Client: Which surface does this minibinder cover on its target, a heavy-metal-associated domain-containing protein from Chloroflexota?

Target: MEAFMAQAITHDITVLAKAIHCAGCEARIQSVLIKMPGVQDVKADHKTQKISLTLDSENSSIQELKEKLEDLGYSTE

Starting binder: PSPRAREGLIALAEFMAKNPFMKKLAEQIIRLVEAGDEEGLIRFIKENFDEGFVEFKEELAEENRDKESPESIGRIMMALRYIRRILRSN

Predicted starting complex, target first:
């Protein structure tokens, strides 16, 4: 039996409707998401409408991250 | 900006600079305030902030009332009111 080991993974979330439009928007998204469980790094980019996440796969939830983005006013996928 | 708004913007920028995601934004606010470049400050605010940013900082300041002096919180809130006024102007 092999123990599951947590790994850092990269996952991109695309924001719909080009809602990320400014550096303050990027900073807010990054500041909120970095505090969520398992999030090791966040990069939001208004040019690509992508939020790139570095996650502890065992302790993070993509669904919870998307729900938080919806709470901030950002539709995803 | 008025002397109160200027003082508030410096306090807000210092509060923002504690967050590495916001450090460059904070530094630019300080530069523009210290240069007396209100036209540049207004343009910077309109280009780089929105209502969601203002709401986020209001909430954070409220969450930190016990950790900050009442005077510091008041200055931060003055700055956020100034910024919101700019965001709502033509």
């Amino acid at each position: 039996m092999e123990a599951f080991m947590a790994q850092a993974i990269t996952h991109d979330i695309t924001v719909l409707a080009k809602a990320i439009h400014c550096a303050g928007c990027e900073a807010r998204i990054q500041s909120v998401l970095i505090k969520m469980p398992g999030v090791q790094d966040v990069k939001a980019d208004h040019k690509t409408q992508k939020i790139s996440l570095t996650l502890d796969s065992e302790n993070s939830s993509i669904q919870e991250l998307k729900e938080k983005l919806e709470d901030l006013g950002y539709s995803t996928e | 900006p008025s002397p109160r708004a200027r003082e508030g913007l410096i306090a807000l920028a210092e509060f923002m600079a504690k967050n590495p995601f916001m450090k460059k934004l904070a530094e630019q606010i300080i530069r523009l305030v210290e240069a007396g470049d209100e036209e540049g400050l207004i343009r910077f605010i309109k280009e780089n902030f929105d209502e969601g940013f203002v709401e986020f900082k209001e909430e954070l300041a409220e969450e930190n009332r016990d950790k900050e002096s009442p005077e510091s919180i008041g200055r931060i809130m003055m700055a956020l009111r100034y910024i919101r006024r700019i965001l709502r102007s033509n």

Consultant: It covers one face of the target helix running from Ala23 to Ile34, along with the loop just before it, which holds His21 and Cys22. The structures and binding effects here are model predictions, so experiments might show something different.

Client: Take D50E first. Binder Asp50 sits in a loop and rests against target His21. How does this candidate rank against the incumbent, the best design so far, which for now is the starting binder?

Consultant: The incumbent is predicted to bind far more strongly. The candidate has no reliable placement on the target, so its contacts are unknown. Glutamate keeps the charge but adds a methylene, which suggests that charge alone is not enough here.

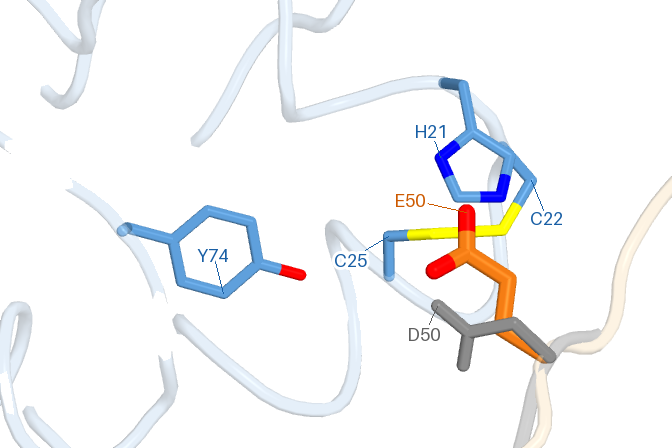
D50E overlaid on the incumbent's pose near target His21, Cys22, Cys25 and Tyr74, with the old side chain gray, the new one orange and target residues blue. Each close-up shows one of several predicted models, with close polar atoms joined by dashes; the description keeps to bonds found in a majority of the models.

Client: Binder Phe21, in another loop, lies against target Gln30, Ser31 and Ile34. Would dropping F21Y from the panel mean missing a better binder?

Consultant: No, predicted binding declines, and the pose becomes uncertain. Tyrosine keeps the ring but adds a hydroxyl, which may be costly to bury beside the nonpolar Ile34.

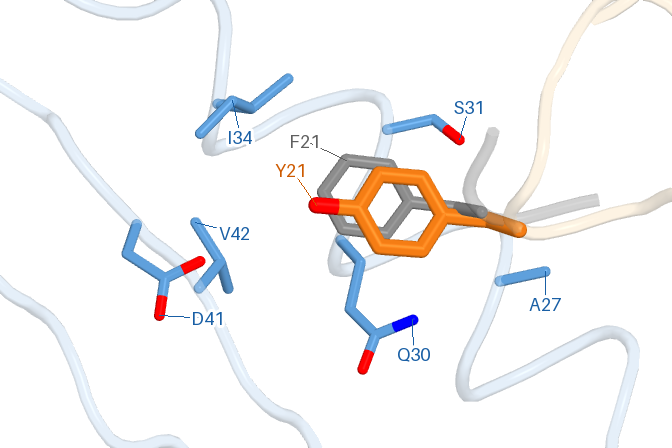
F21Y with target Ala27, Gln30, Ser31, Ile34, Asp41 and Val42.

Client: Weaker or stronger with F21W, which puts tryptophan against that same patch?

Consultant: Much weaker in the predictions, with no dependable pose. Tryptophan is aromatic and largely hydrophobic, but its double ring is probably the wrong size or shape for the space phenylalanine fills.

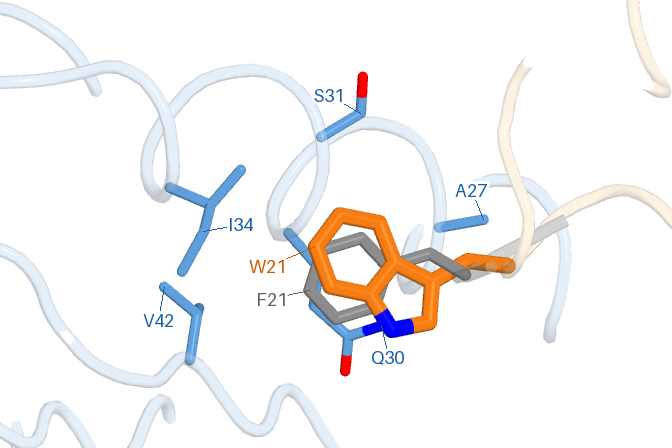
F21W with target Ala27, Gln30, Ser31, Ile34 and Val42.

Client: Leu25, in the binder's second helix, touches target Ala23. If L25D were made, would you call the result stronger or weaker?

Consultant: I would expect far weaker binding. The model cannot settle on a complex. Alanine's methyl group offers a carboxylate nothing to pair with, and aspartate is also a poor helix former, so both the contact and the binder's fold may suffer.

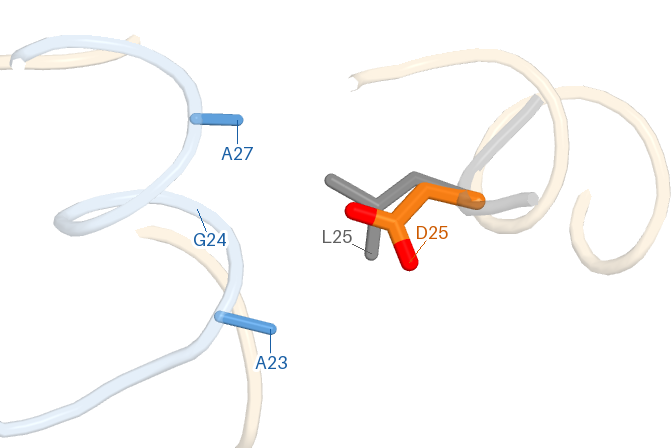
L25D overlaid on the incumbent's pose near target Ala23, Gly24 and Ala27.

Client: Back to the aspartate beside target His21. Which binds more strongly, D50N or the incumbent?

Consultant: The incumbent, by a wide predicted margin, and the candidate's position on the target is unresolved. Asparagine is nearly the same size but neutral. Taken with glutamate, this suggests that the site needs both the short reach and the carboxylate.

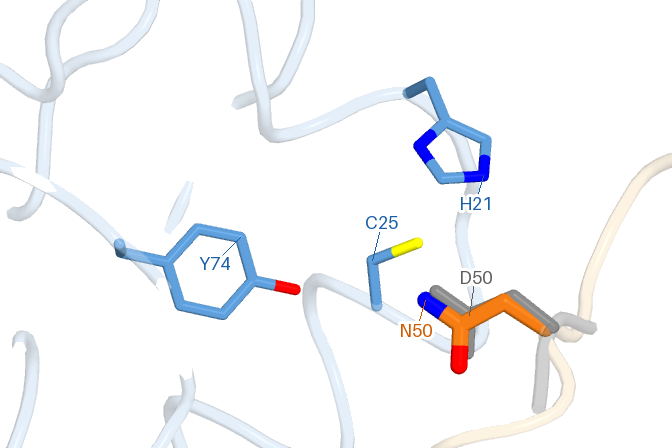
D50N overlaid on the incumbent's pose near target His21, Cys25 and Tyr74.

Client: Phe53, in the binder's fourth helix, covers target Gly24. Would I lose a better binder by skipping F53E?

Consultant: No, computed binding falls steeply, and no trustworthy pose emerges. Glycine has no side chain, so a flat ring can lie close to the target backbone there. Glutamate probably gives up that fit while bringing a charge into a sheltered spot.

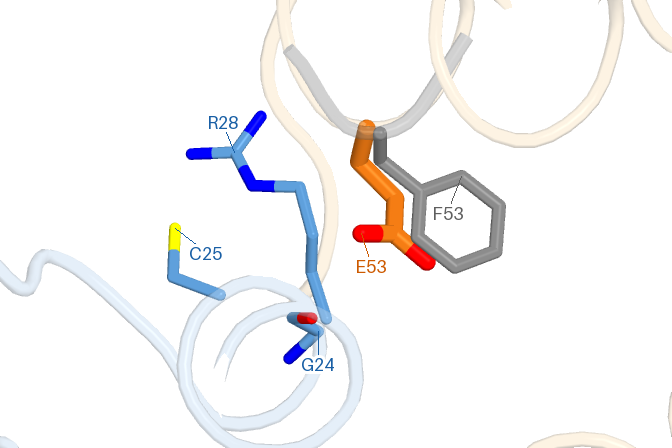
F53E with target Gly24, Cys25 and Arg28.

Client: F21T puts threonine where the binder's ring meets target Gln30, Ser31 and Ile34. Weaker or stronger?

Consultant: Far weaker, as modelled, and the docking is uncertain. Threonine is small, branched and partly polar, so it likely cannot span the surface that the ring covers.

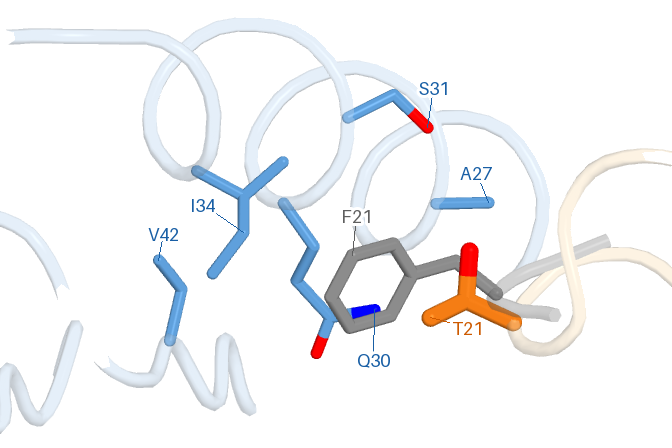
F21T overlaid on the incumbent's pose near target Ala27, Gln30, Ser31, Ile34 and Val42.

Client: Gly52, in the binder's fourth helix, only grazes target Arg28. What would you call the result of G52E?

Consultant: A much weaker binder, by prediction. A salt bridge to the arginine looks plausible on paper, but there is no credible pose to support one. Perhaps a side chain does not fit here, or the backbone needs glycine's flexibility. One substitution cannot distinguish these.

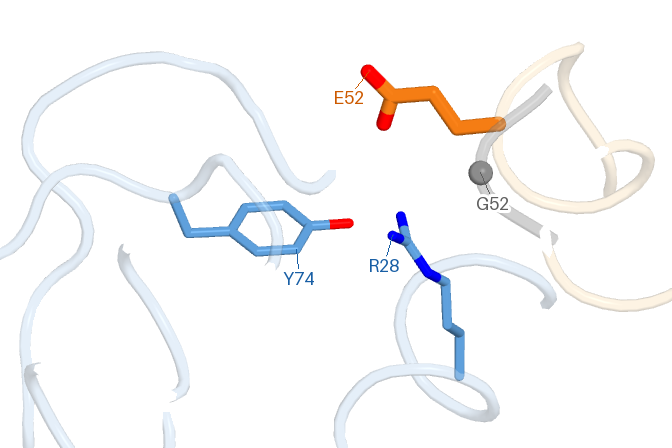
G52E with target Arg28 and Tyr74.

Client: D50S puts a small hydroxyl side chain in place of the aspartate touching target His21. How does it rank against the incumbent?

Consultant: The incumbent is expected to bind far better, and the candidate has no well-defined binding mode. Serine can form hydrogen bonds, but it is shorter and uncharged, so it presumably cannot reproduce what the carboxylate does.

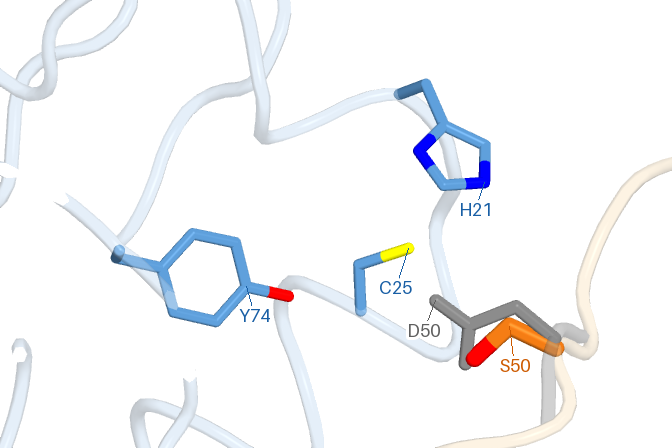
D50S overlaid on the incumbent's pose near target His21, Cys25 and Tyr74.

Client: I'm tempted to drop F21S, another replacement for the ring against target Gln30, Ser31 and Ile34. Would I miss an improvement?

Consultant: No, drop it. Predicted binding falls sharply, with no convincing pose. Serine removes nearly all the nonpolar surface. Since larger and smaller residues both lose, the patch seems to suit phenylalanine's particular shape, with tyrosine, its closest relative, costing least.

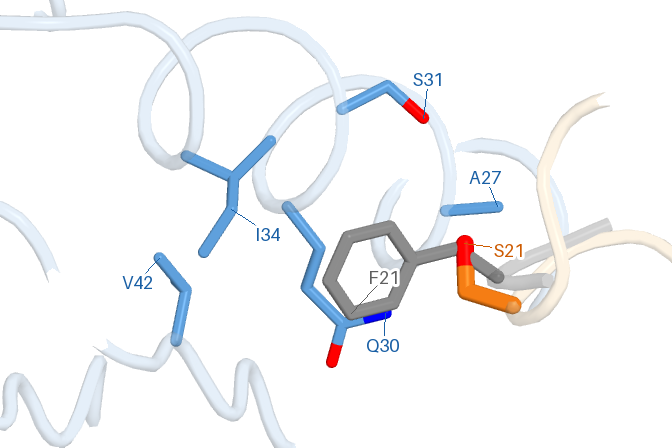
F21S overlaid on the incumbent's pose near target Ala27, Gln30, Ser31, Ile34 and Val42.

Client: Weaker or stronger with D50H, which offers target His21 another histidine in place of aspartate?

Consultant: Much weaker, the predictions say, and again the complex is poorly defined. Histidine is bulkier and lacks the negative charge. All the replacements fit the idea that a short carboxylate is needed, whether to face the target or to hold the binder's loop in shape.

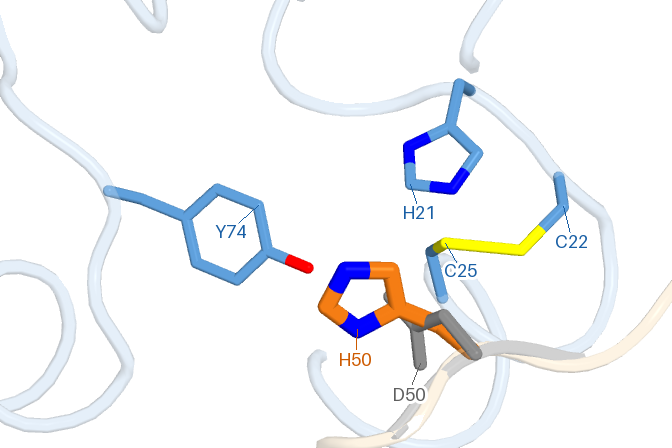
D50H overlaid on the incumbent's pose near target His21, Cys22, Cys25 and Tyr74.

Client: Phe44, in the binder's third helix, has no consistent contact with the target. Would F44Y give a stronger or weaker binder?

Consultant: A far stronger one in the predictions, and it becomes the incumbent. Tyr44 makes no consistent target contact either, so contacts do not explain the gain. The added hydroxyl might steady the binder's own structure, but that is conjecture.

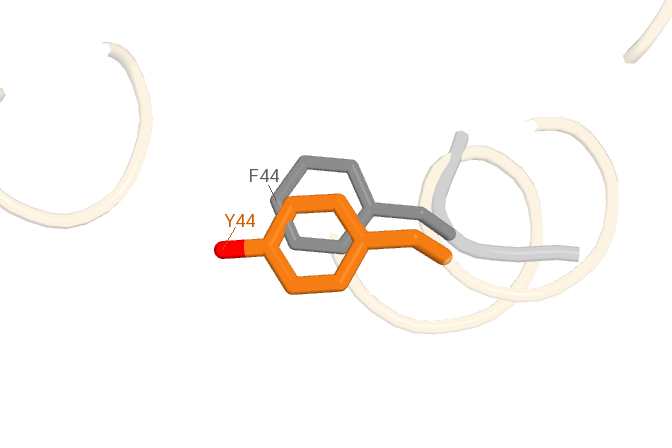
F44Y, with no target residue close enough to be drawn.

Client: Lys57, in the binder's fourth helix, has no lasting hold on the target. Rank K57L against the incumbent, which now carries F44Y.

Consultant: The candidate is predicted to bind more strongly, so it takes over with both mutations. Leu57 does not engage the target itself, but target Ala27 gains contact with binder Phe53 and loses it with binder Met22. Leucine sits about one helical turn from Phe53 and may help seat that ring through nonpolar packing within the binder.

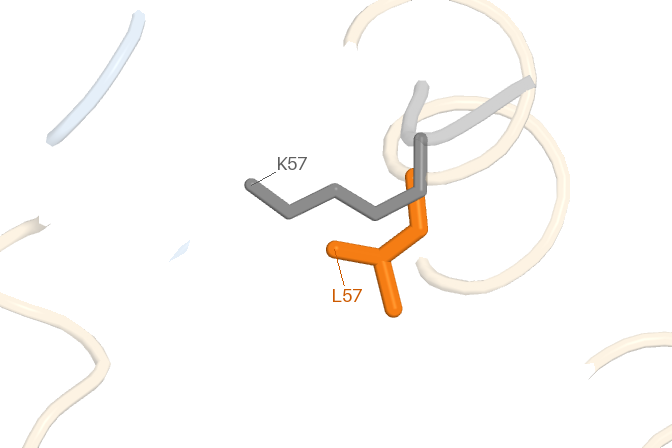
K57L, with no target residue near enough to show.

Client: Ser72, in the binder's fifth helix, makes no regular target contact. Would leaving out S72T cost me a better binder?

Consultant: No, its computed binding is about the same, so the incumbent stays. Thr72 is likewise uninvolved with the target, and an extra methyl group there probably changes little.

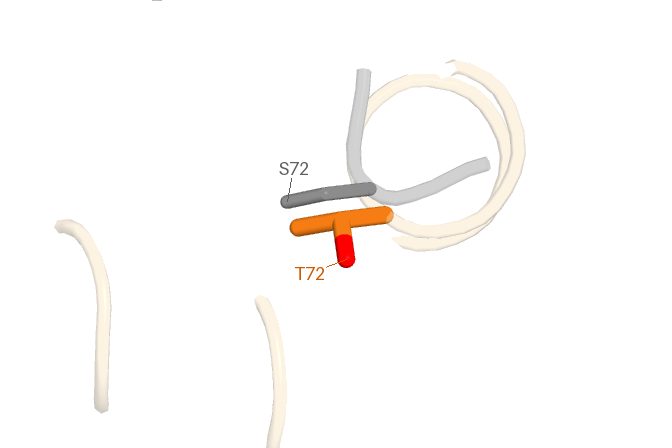
S72T, with no target residue within drawing range.

Client: Lys23, in the binder's second helix, has no persistent partner on the target. Weaker or stronger with K23A?

Consultant: Neither, as predicted, and the mutation is not carried forward. Binder Ala23 also lacks a target partner. Alanine suits a helix, and the lysine's length and charge seem dispensable despite lying between binder residues that do touch the target.

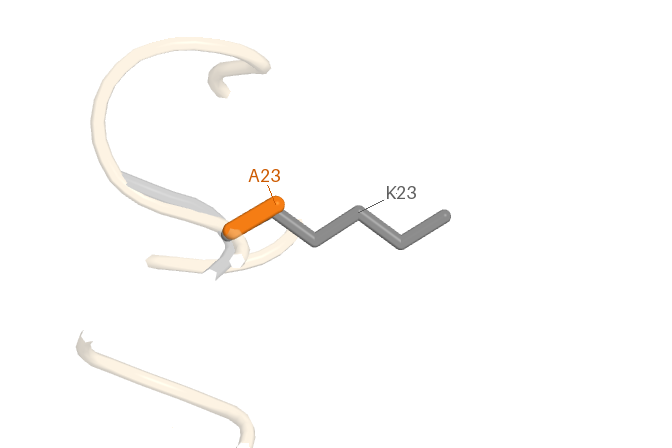
K23A, with no target residue close enough to appear.

Client: Arg85, in the binder's fifth helix, forms no stable contact with the target. If R85E were made, would binding be stronger or weaker?

Consultant: Neither; the modelled binding is comparable, and the incumbent stands. Glu85 does not take up a target contact, which is probably why even reversing the charge makes so little difference.

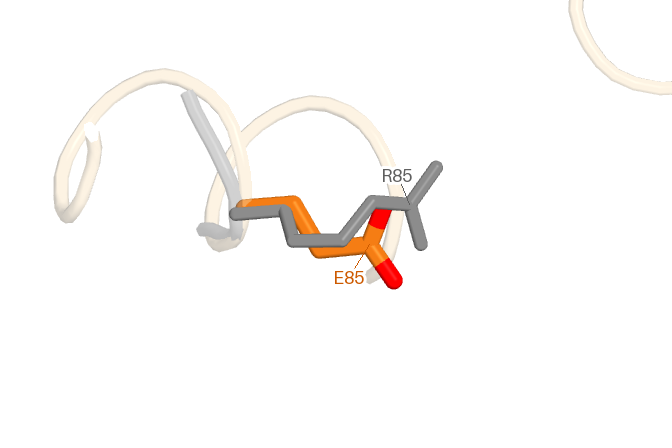
R85E, with no target residue near enough to be drawn.

Client: Which design comes out best overall?

Consultant: The one carrying F44Y/K57L. It is predicted to bind far more strongly than the starting binder, and its interface is modelled with confidence.

Final binder: PSPRAREGLIALAEFMAKNPFMKKLAEQIIRLVEAGDEEGLIRYIKENFDEGFVEFLEELAEENRDKESPESIGRIMMALRYIRRILRSN

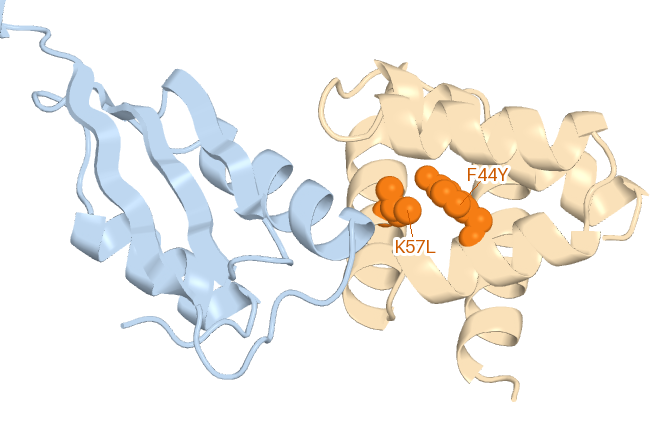
The whole final complex, with the target pale blue, the binder pale orange and the side chains changed by F44Y/K57L as orange spheres.

Client: So what does this target want from a binder?

Consultant: The predictions favor nonpolar side chains fitted closely along the target helix. In the final design, binder Phe21 covers target Gln30, Ser31, Ile34 and Val42, and no replacement tried matches it. Binder Phe53 lies over target Gly24 and Ala27, and binder Leu25 meets target Ala23. Binder Phe56 rests against target Arg28, Ser31 and Val32, though no mutation tests it.

Polar residues complete the interface. Binder Asn19 hydrogen-bonds to target Ser31, while binder Asn48 touches target Ala23 and forms a backbone-to-backbone hydrogen bond with target Gly24. Both asparagines are also untested. At binder position 50 the predictions favor aspartate specifically, which starts against target His21 and lies against Cys22 in the final complex.

They argue against resizing Phe21 or making it polar, replacing Asp50 even conservatively, and putting acidic side chains at binder positions 25, 52 or 53. They favor keeping that contact surface and supporting it with Tyr44 and Leu57, whose predicted benefit seems to be indirect.